User: The target is a bacterial N-acetyltransferase domain-containing protein: MEYFLKKLSYQETIALYNQIQEEFTAYGFGAYAVEEKVTGAFIGFVGLHNVTFEVDFAPTVEILWRLLPEFWGRGYATEAAVACLNYAKEELKLKEVVSFTSLFNKRSEHVMQKIGMTRIKEFNHPLVEPEHSLYRHVLYKIVL

The starting binder is a nanobody, numbered sequentially along its chain: EVQLVESGGGLVQAGGSLRLSCVASGILLILLDVAWYRQPPGNERDWVATIMDGVISYADSVKGRFTVSRDNAKNTLYLQMNSLEPEDTATYYCWDYLLRIWGQGTLVTVSS

A model of the two together, with the target as the first chain:
Amino acid sequence: MEYFLKKLSYQETIALYNQIQEEFTAYGFGAYAVEEKVTGAFIGFVGLHNVTFEVDFAPTVEILWRLLPEFWGRGYATEAAVACLNYAKEELKLKEVVSFTSLFNKRSEHVMQKIGMTRIKEFNHPLVEPEHSLYRHVLYKIVL
Amino acid sequence: EVQLVESGGGLVQAGGSLRLSCVASGILLILLDVAWYRQPPGNERDWVATIMDGVISYADSVKGRFTVSRDNAKNTLYLQMNSLEPEDTATYYCWDYLLRIWGQGTLVTVSS
Repeated sequence: MEYFLKKLSYQETIALYNQIQEEFTAYGFGAYAVEEKVTGAFIGFVGLHNVTFEVDFAPTVEILWRLLPEFWGRGYATEAAVACLNYAKEELKLKEVVSFTSLFNKRSEHVMQKIGMTRIKEFNHPLVEPEHSLYRHVLYKIVL
Repeated sequence: EVQLVESGGGLVQAGGSLRLSCVASGILLILLDVAWYRQPPGNERDWVATIMDGVISYADSVKGRFTVSRDNAKNTLYLQMNSLEPEDTATYYCWDYLLRIWGQGTLVTVSS
């Protein structure tokens, strides 16, 4: 039943708020473990990362998420990312954040759209070798 | 603490094979994008191969001879090096795109 699945999704979002580790100020990267509340299963992480490499939109703060493949396609990344944006706004007082991924990572791009980010441009990731098939990236931004 | 530790280097004859390992600790490797680099004696580090988003790419100099694989149960990235040439002599490093952490390196010497 679709209603039952939605209730489980809300419970998983609550589990994100119970994970507290923030290293952003000290190390330029801060991440939260994402856990399913009911089972305690580790799903992956969501975090904030200082963007300091040589691009015209740096310096800035990136939001990113990495989930275990068995949890993809369930709305967990969207829920974790929304919680992380709220933390960035309310606790860290950030005014904007960016996100970026390869052009071929449509799953992550879809999450960026669902959390209200706006597509800005494409760029070549300066840390990725030009011969890599995922060299070209897309940039999104949200004003908090 | 997140660490990457390479192993498996050594001395090998030209035409031989060697498999390098990069073991991650402090984070699951499947959550990372990781590359192999190498530094020949007296030279800069050169890109060898990358796994990013499950996609593997190779530098032209190693295509067809080197293969990257990942064993998630062992939290290990492998570099299988075949048909080794003296020009492959280098210290090999694994490197993570997310945290930008280098391993300590493992020396491969290919004798003619």

Model: All structures and binding outcomes here are computed predictions, not laboratory measurements.

User: In the first step, is binding worse with phenylalanine, isoleucine and leucine in place of the binder's Leu28, Leu31 and Ser57?

Model: Yes, it is predicted to be far worse. In CDR1, Leu31 rests against target Phe42, Phe45, Arg66 and Leu67, with a backbone hydrogen bond to Arg66. Isoleucine meets only target Phe29 and Phe45. In CDR2, position 57 also leaves target His132, and the pose shifts, so no single mutation can be blamed.

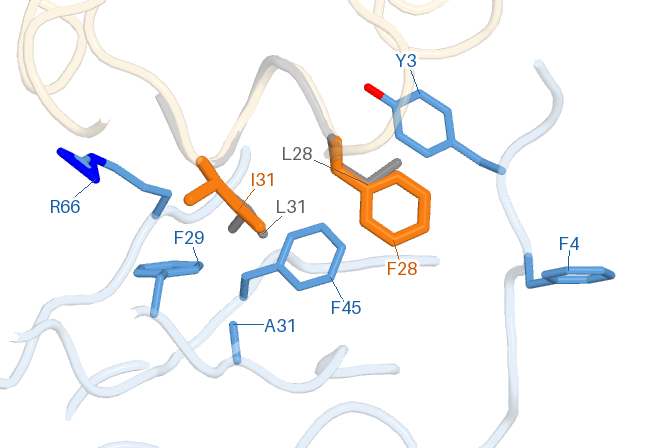
Ile31 and Phe28 near target Phe29 and Phe45, with old side chains overlaid in gray, new ones orange and target residues blue. These views use one predicted model apiece and draw its polar contacts as dashes; only those that persist from model to model count as bonds in the text.

User: Would it bind better or worse with lysine in place of Arg100?

Model: Worse, by prediction. Lysine keeps this CDR3 position against target Leu127 but loses the hydrogen bond to target Thr52, which may need arginine's longer reach.

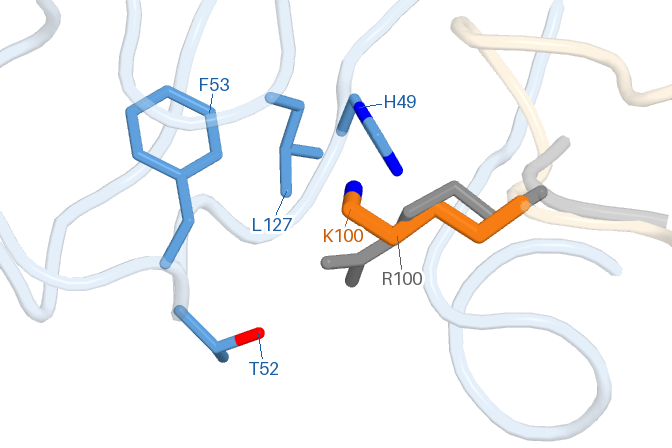
Lys100 near target Thr52 and Leu127.

User: Good or bad for binding: proline, isoleucine and histidine in place of Tyr97, Leu98 and Arg100?

Model: Very bad, the prediction says. No reliable pose emerges. The original residues cover target Phe29, Phe45, Leu64 and Leu127, so changing all three plausibly disrupts a broad hydrophobic contact.

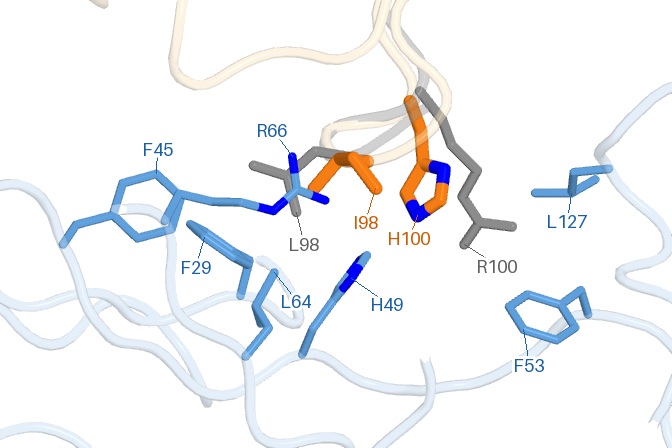
Ile98 and His100, overlaid on the earlier pose, near target Phe29 and Leu127.

User: Is binding worse with tyrosine, leucine and leucine in place of Met52, Val55 and Trp95?

Model: Yes, it is modelled as far worse. In a shifted pose, positions 52 and 55 keep target Leu134 but lose target Val128 and His132, respectively. The smaller residue at 95 no longer reaches target Leu127.

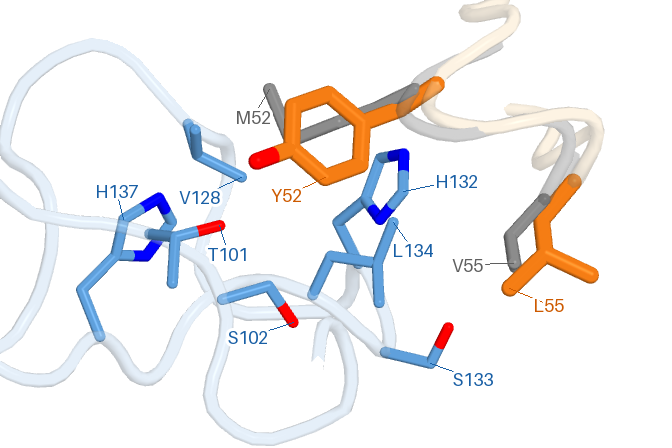
Tyr52 and Leu55 near target Ser102 and Leu134.

User: Better or worse with isoleucine, lysine and alanine in place of Asp33, Asp53 and Ser57?

Model: Much worse in the prediction, which cannot place the binder reliably. The mutations remove the carboxylates behind a salt bridge to target Arg66 and a hydrogen bond to target Asn105.

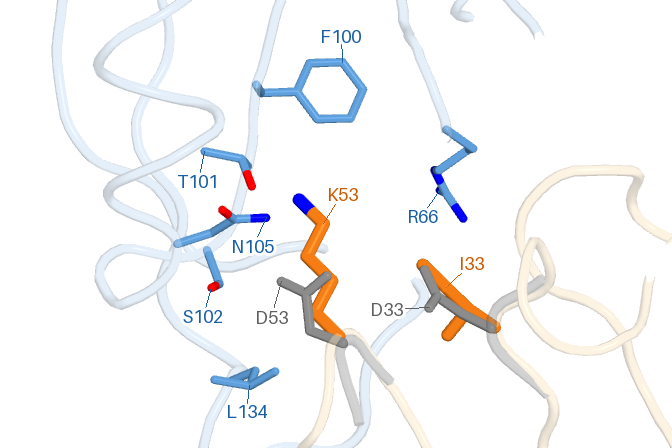
Ile33 and Lys53, overlaid on the earlier pose, near target Arg66 and Asn105.

User: Good or bad: leucine in place of Tyr97?

Model: Good for predicted binding, and this becomes the running best. Leucine keeps target Leu127 while giving up target Val128 and a hydrogen bond to Glu129. Binder Thr50 and Val55 gain backbone hydrogen bonds to target His132, so the smaller side chain may let CDR2 settle closer.

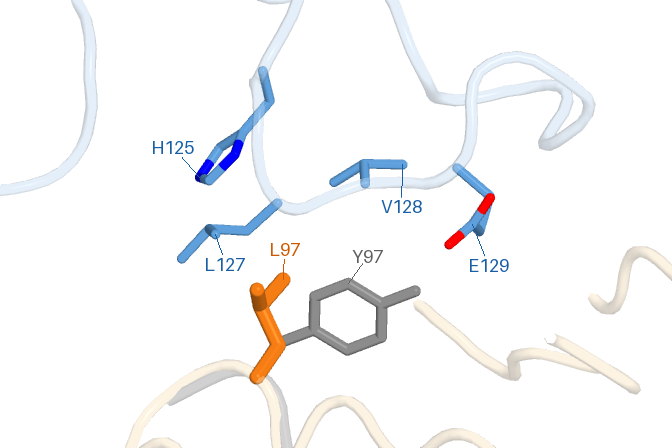
Leu97 near target Leu127, Val128 and Glu129.

User: Is the variant with proline in place of Leu99 worse than the running best?

Model: Yes, it is expected to be far worse. Position 99 loses target Phe29, and neighbouring binder Leu98 loses target Phe29 and Phe45. Proline's rigid backbone may distort the loop.

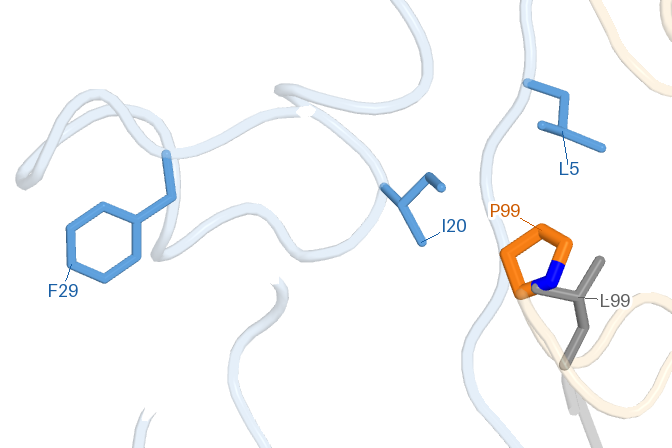
Pro99 near target Phe29.

User: Better or worse with asparagine in place of Ser57?

Model: Neither, predicted binding is similar, so serine stays. Asparagine adds hydrogen bonds to target His132 and Ser133, perhaps offset by binder Met52 losing contact with that histidine.

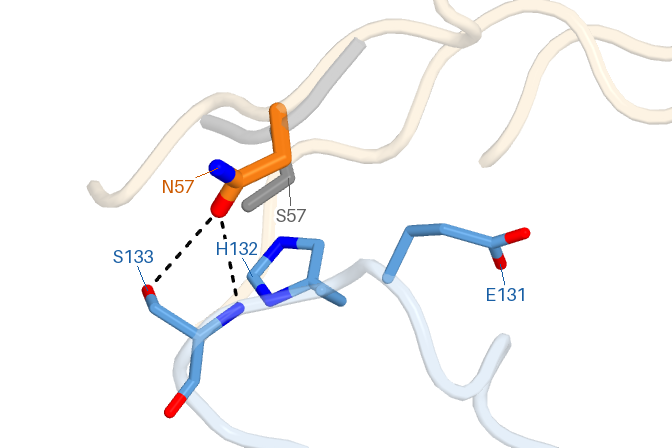
Asn57 near target His132 and Ser133.

User: Good or bad: tyrosine in place of Leu98?

Model: Bad, as modelled. Tyrosine touches target His49 and Leu64 but loses Phe29, Phe45 and the backbone hydrogen bond to His49. Its larger, polar-tipped ring probably fits this hydrophobic patch less well.

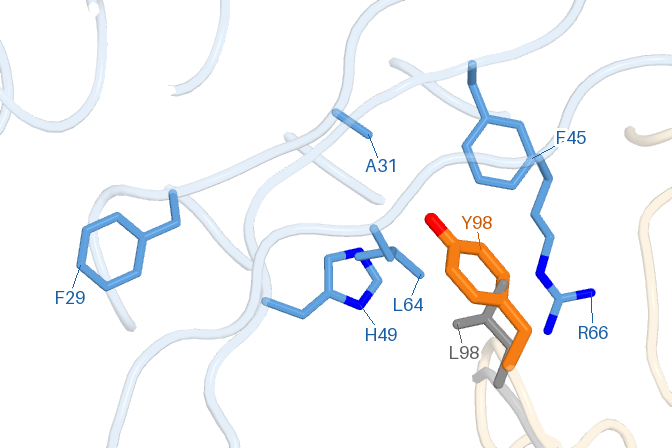
Tyr98 near target Phe29, Phe45, His49 and Leu64.

User: Is binding worse with glycine, arginine and valine in place of Asp33, Val55 and Leu98?

Model: Yes, far worse by prediction, with no dependable pose. Glycine cannot pair with target Arg66, arginine puts a charge where valine met target Leu134, and position 98 gets shorter. Any of these could contribute.

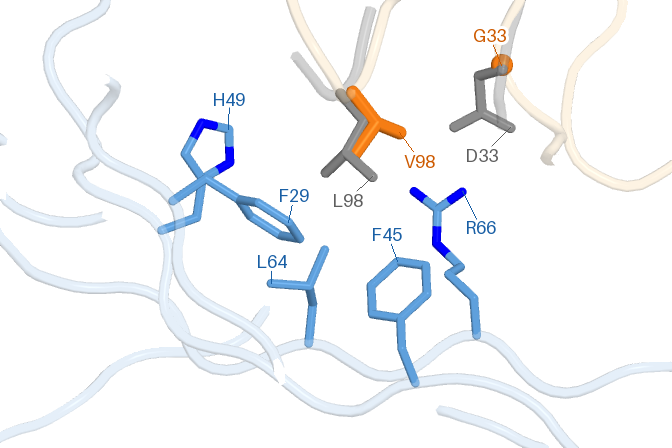
Val98 and Gly33, overlaid on the earlier pose, near target Leu64 and Arg66.

User: Better or worse with glutamine, arginine and aspartate in place of Thr50, Ser57 and Arg100?

Model: Much worse, as computed, and the binder's placement is uncertain. Longer residues at 50 and 57 may crowd target His132, while aspartate seems too short to replace arginine against target Thr52 and Leu127.

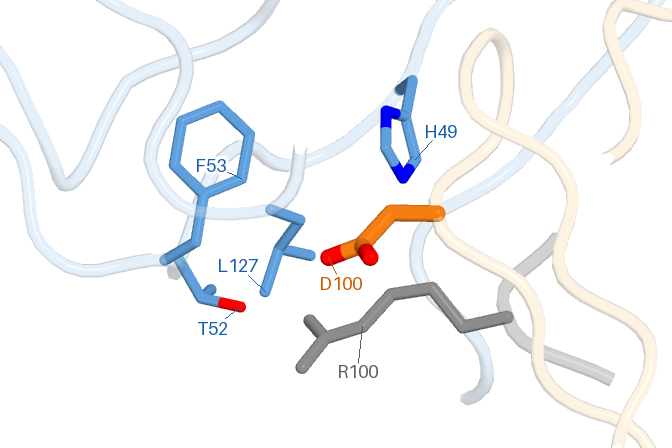
Asp100 with target Thr52 and Leu127.

User: Good or bad: alanine in place of Asp33?

Model: Very bad for predicted binding. The salt bridge to target Arg66 disappears, and CDR2 loses hydrogen bonds to target His132 and Ser133. This step isolates Asp33 and suggests that its charge pair anchors the wider interface.

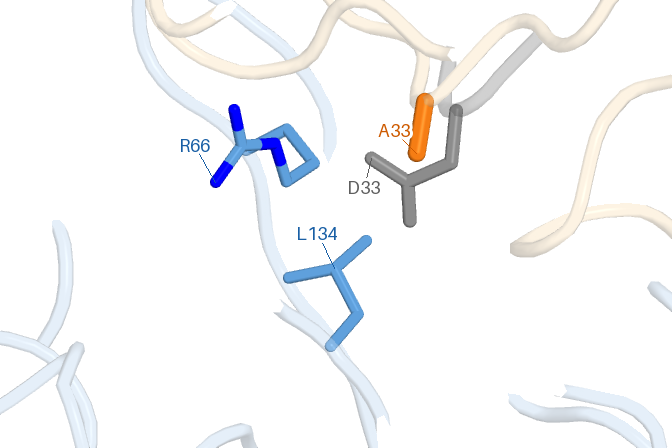
Ala33 near target Arg66.

User: Is binding worse with phenylalanine in place of Leu97?

Model: Yes, it is modelled as far worse. The ring keeps target Leu127 and adds Val128, but the pose shifts and binder Met52 leaves target His132. Like tyrosine, it may be too bulky here.

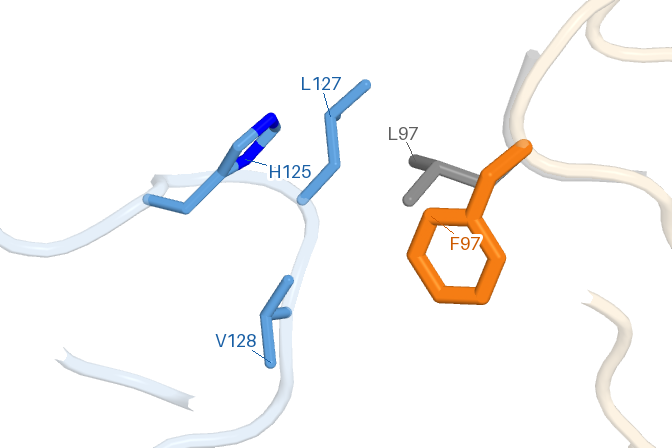
Phe97 near target Leu127 and Val128.

User: Better or worse with asparagine in place of Gly26 and phenylalanine in place of both Leu31 and Leu99?

Model: Better in the prediction, and all three mutations carry forward. Phe31 keeps leucine's contacts and adds target Gly44, Phe99 stays on target Phe29, and Asn26 makes no lasting contact. The rings may fill the surface more fully, although binder Leu28 and Leu98 lose some packing. The credit cannot be divided.

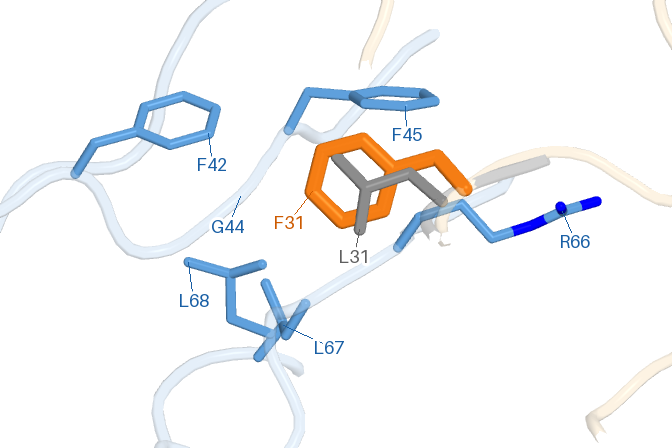
Phe31 near target Phe42, Gly44, Phe45 and Arg66.

User: Good or bad: tyrosine in place of both Phe31 and Phe99, with isoleucine in place of Met52?

Model: Very bad by prediction, leaving no trustworthy pose to explain why. Burying hydroxyls against hydrophobic surfaces could be costly, as could branching at 52.

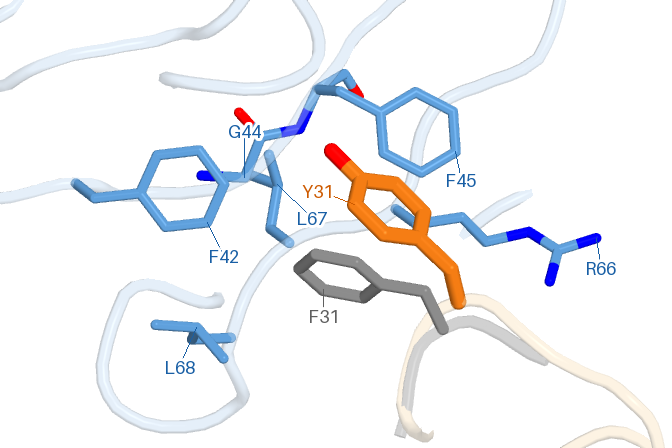
Tyr31, overlaid on the earlier pose, near target Phe42 and Phe45.

User: Is binding worse with glycine in place of Phe31?

Model: Yes, it is expected to be far worse. Glycine only grazes target Phe45 and Arg66, the backbone hydrogen bond goes, and the pose shifts. This patch apparently needs a substantial side chain.

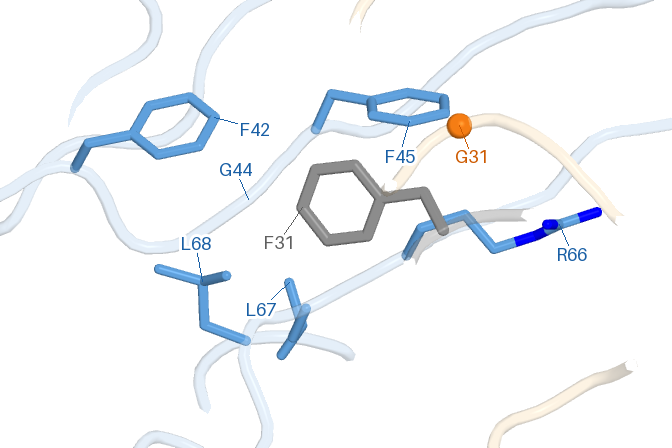
Gly31 near target Phe45 and Arg66.

User: Better or worse with phenylalanine, isoleucine and leucine in place of Leu32, Val34 and Asp53?

Model: Better, as computed, giving a new running best. Leu32 only brushes target Arg66, whereas Phe32 lies against target Phe45. Leu53 trades a hydrogen bond to target Asn105 for packing against it and keeps Leu134. Position 34 remains without stable target contact. Added packing plausibly helps, but no mutation is isolated.

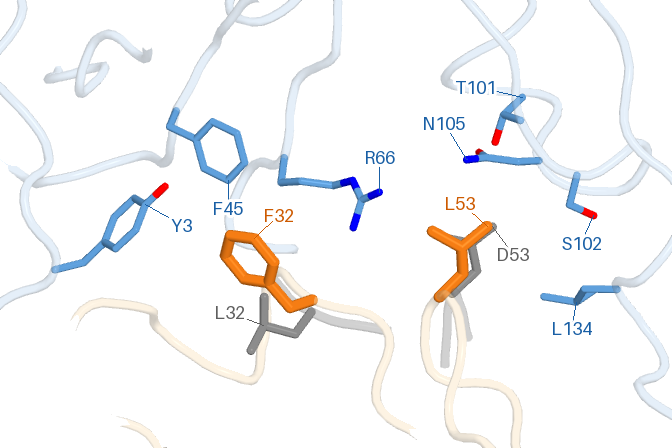
Leu53 and Phe32 near target Phe45, Asn105 and Leu134.

User: Good or bad: proline, isoleucine and methionine in place of Leu28, Val55 and Leu97?

Model: Very bad for modelled binding. Local contacts explain little, since they persist and Met97 adds target Val128. Elsewhere, binder Ile30, Phe32 and Leu98 lose packing against target Leu68, Phe45 and His49, respectively, suggesting altered loop shapes.

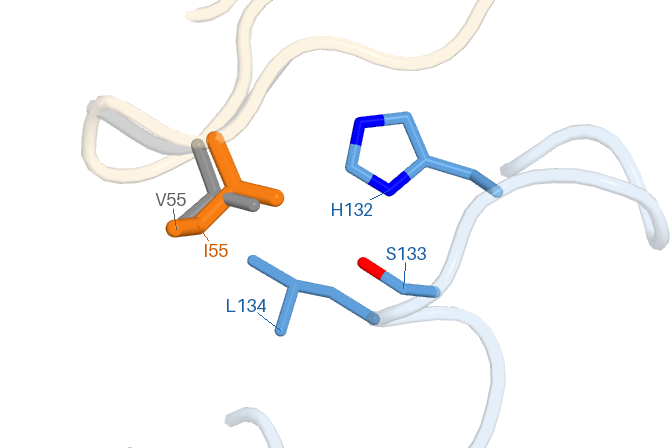
Ile55 near target His132 and Leu134.

User: Which design is best overall?

Model: The one carrying Asn26, Phe31, Phe32, Ile34, Leu53, Leu97 and Phe99. It has a confidently modelled interface and is predicted to bind far better than the start: EVQLVESGGGLVQAGGSLRLSCVASNILLIFFDIAWYRQPPGNERDWVATIMLGVISYADSVKGRFTVSRDNAKNTLYLQMNSLEPEDTATYYCWDLLFRIWGQGTLVTVSS

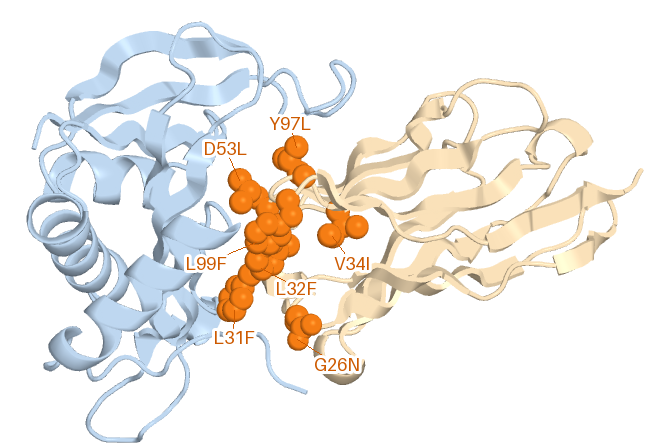
The final complex, with the target pale blue, the binder pale orange and mutated side chains as orange spheres.

User: What does this target want from a binder?

Model: In CDR1, the predictions favor a large hydrophobic residue at 31, against target Phe42 and Phe45, and aspartate at 33, paired with target Arg66. In CDR3, they favor leucine at 97 on target Leu127, leucine at 98 by target Phe29 and Leu64, and arginine at 100 reaching target Thr52. In CDR2, binder Thr50, Val55 and Ser57 hold target His132, with asparagine tolerated at 57. Phenylalanines at 32 and 99 and leucine at 53 are supported only in combination with other mutations.

The predictions disfavor glycine at 31, losing the charge at 33, aromatic rings at 97, tyrosine at 98, proline at 99 and lysine at 100.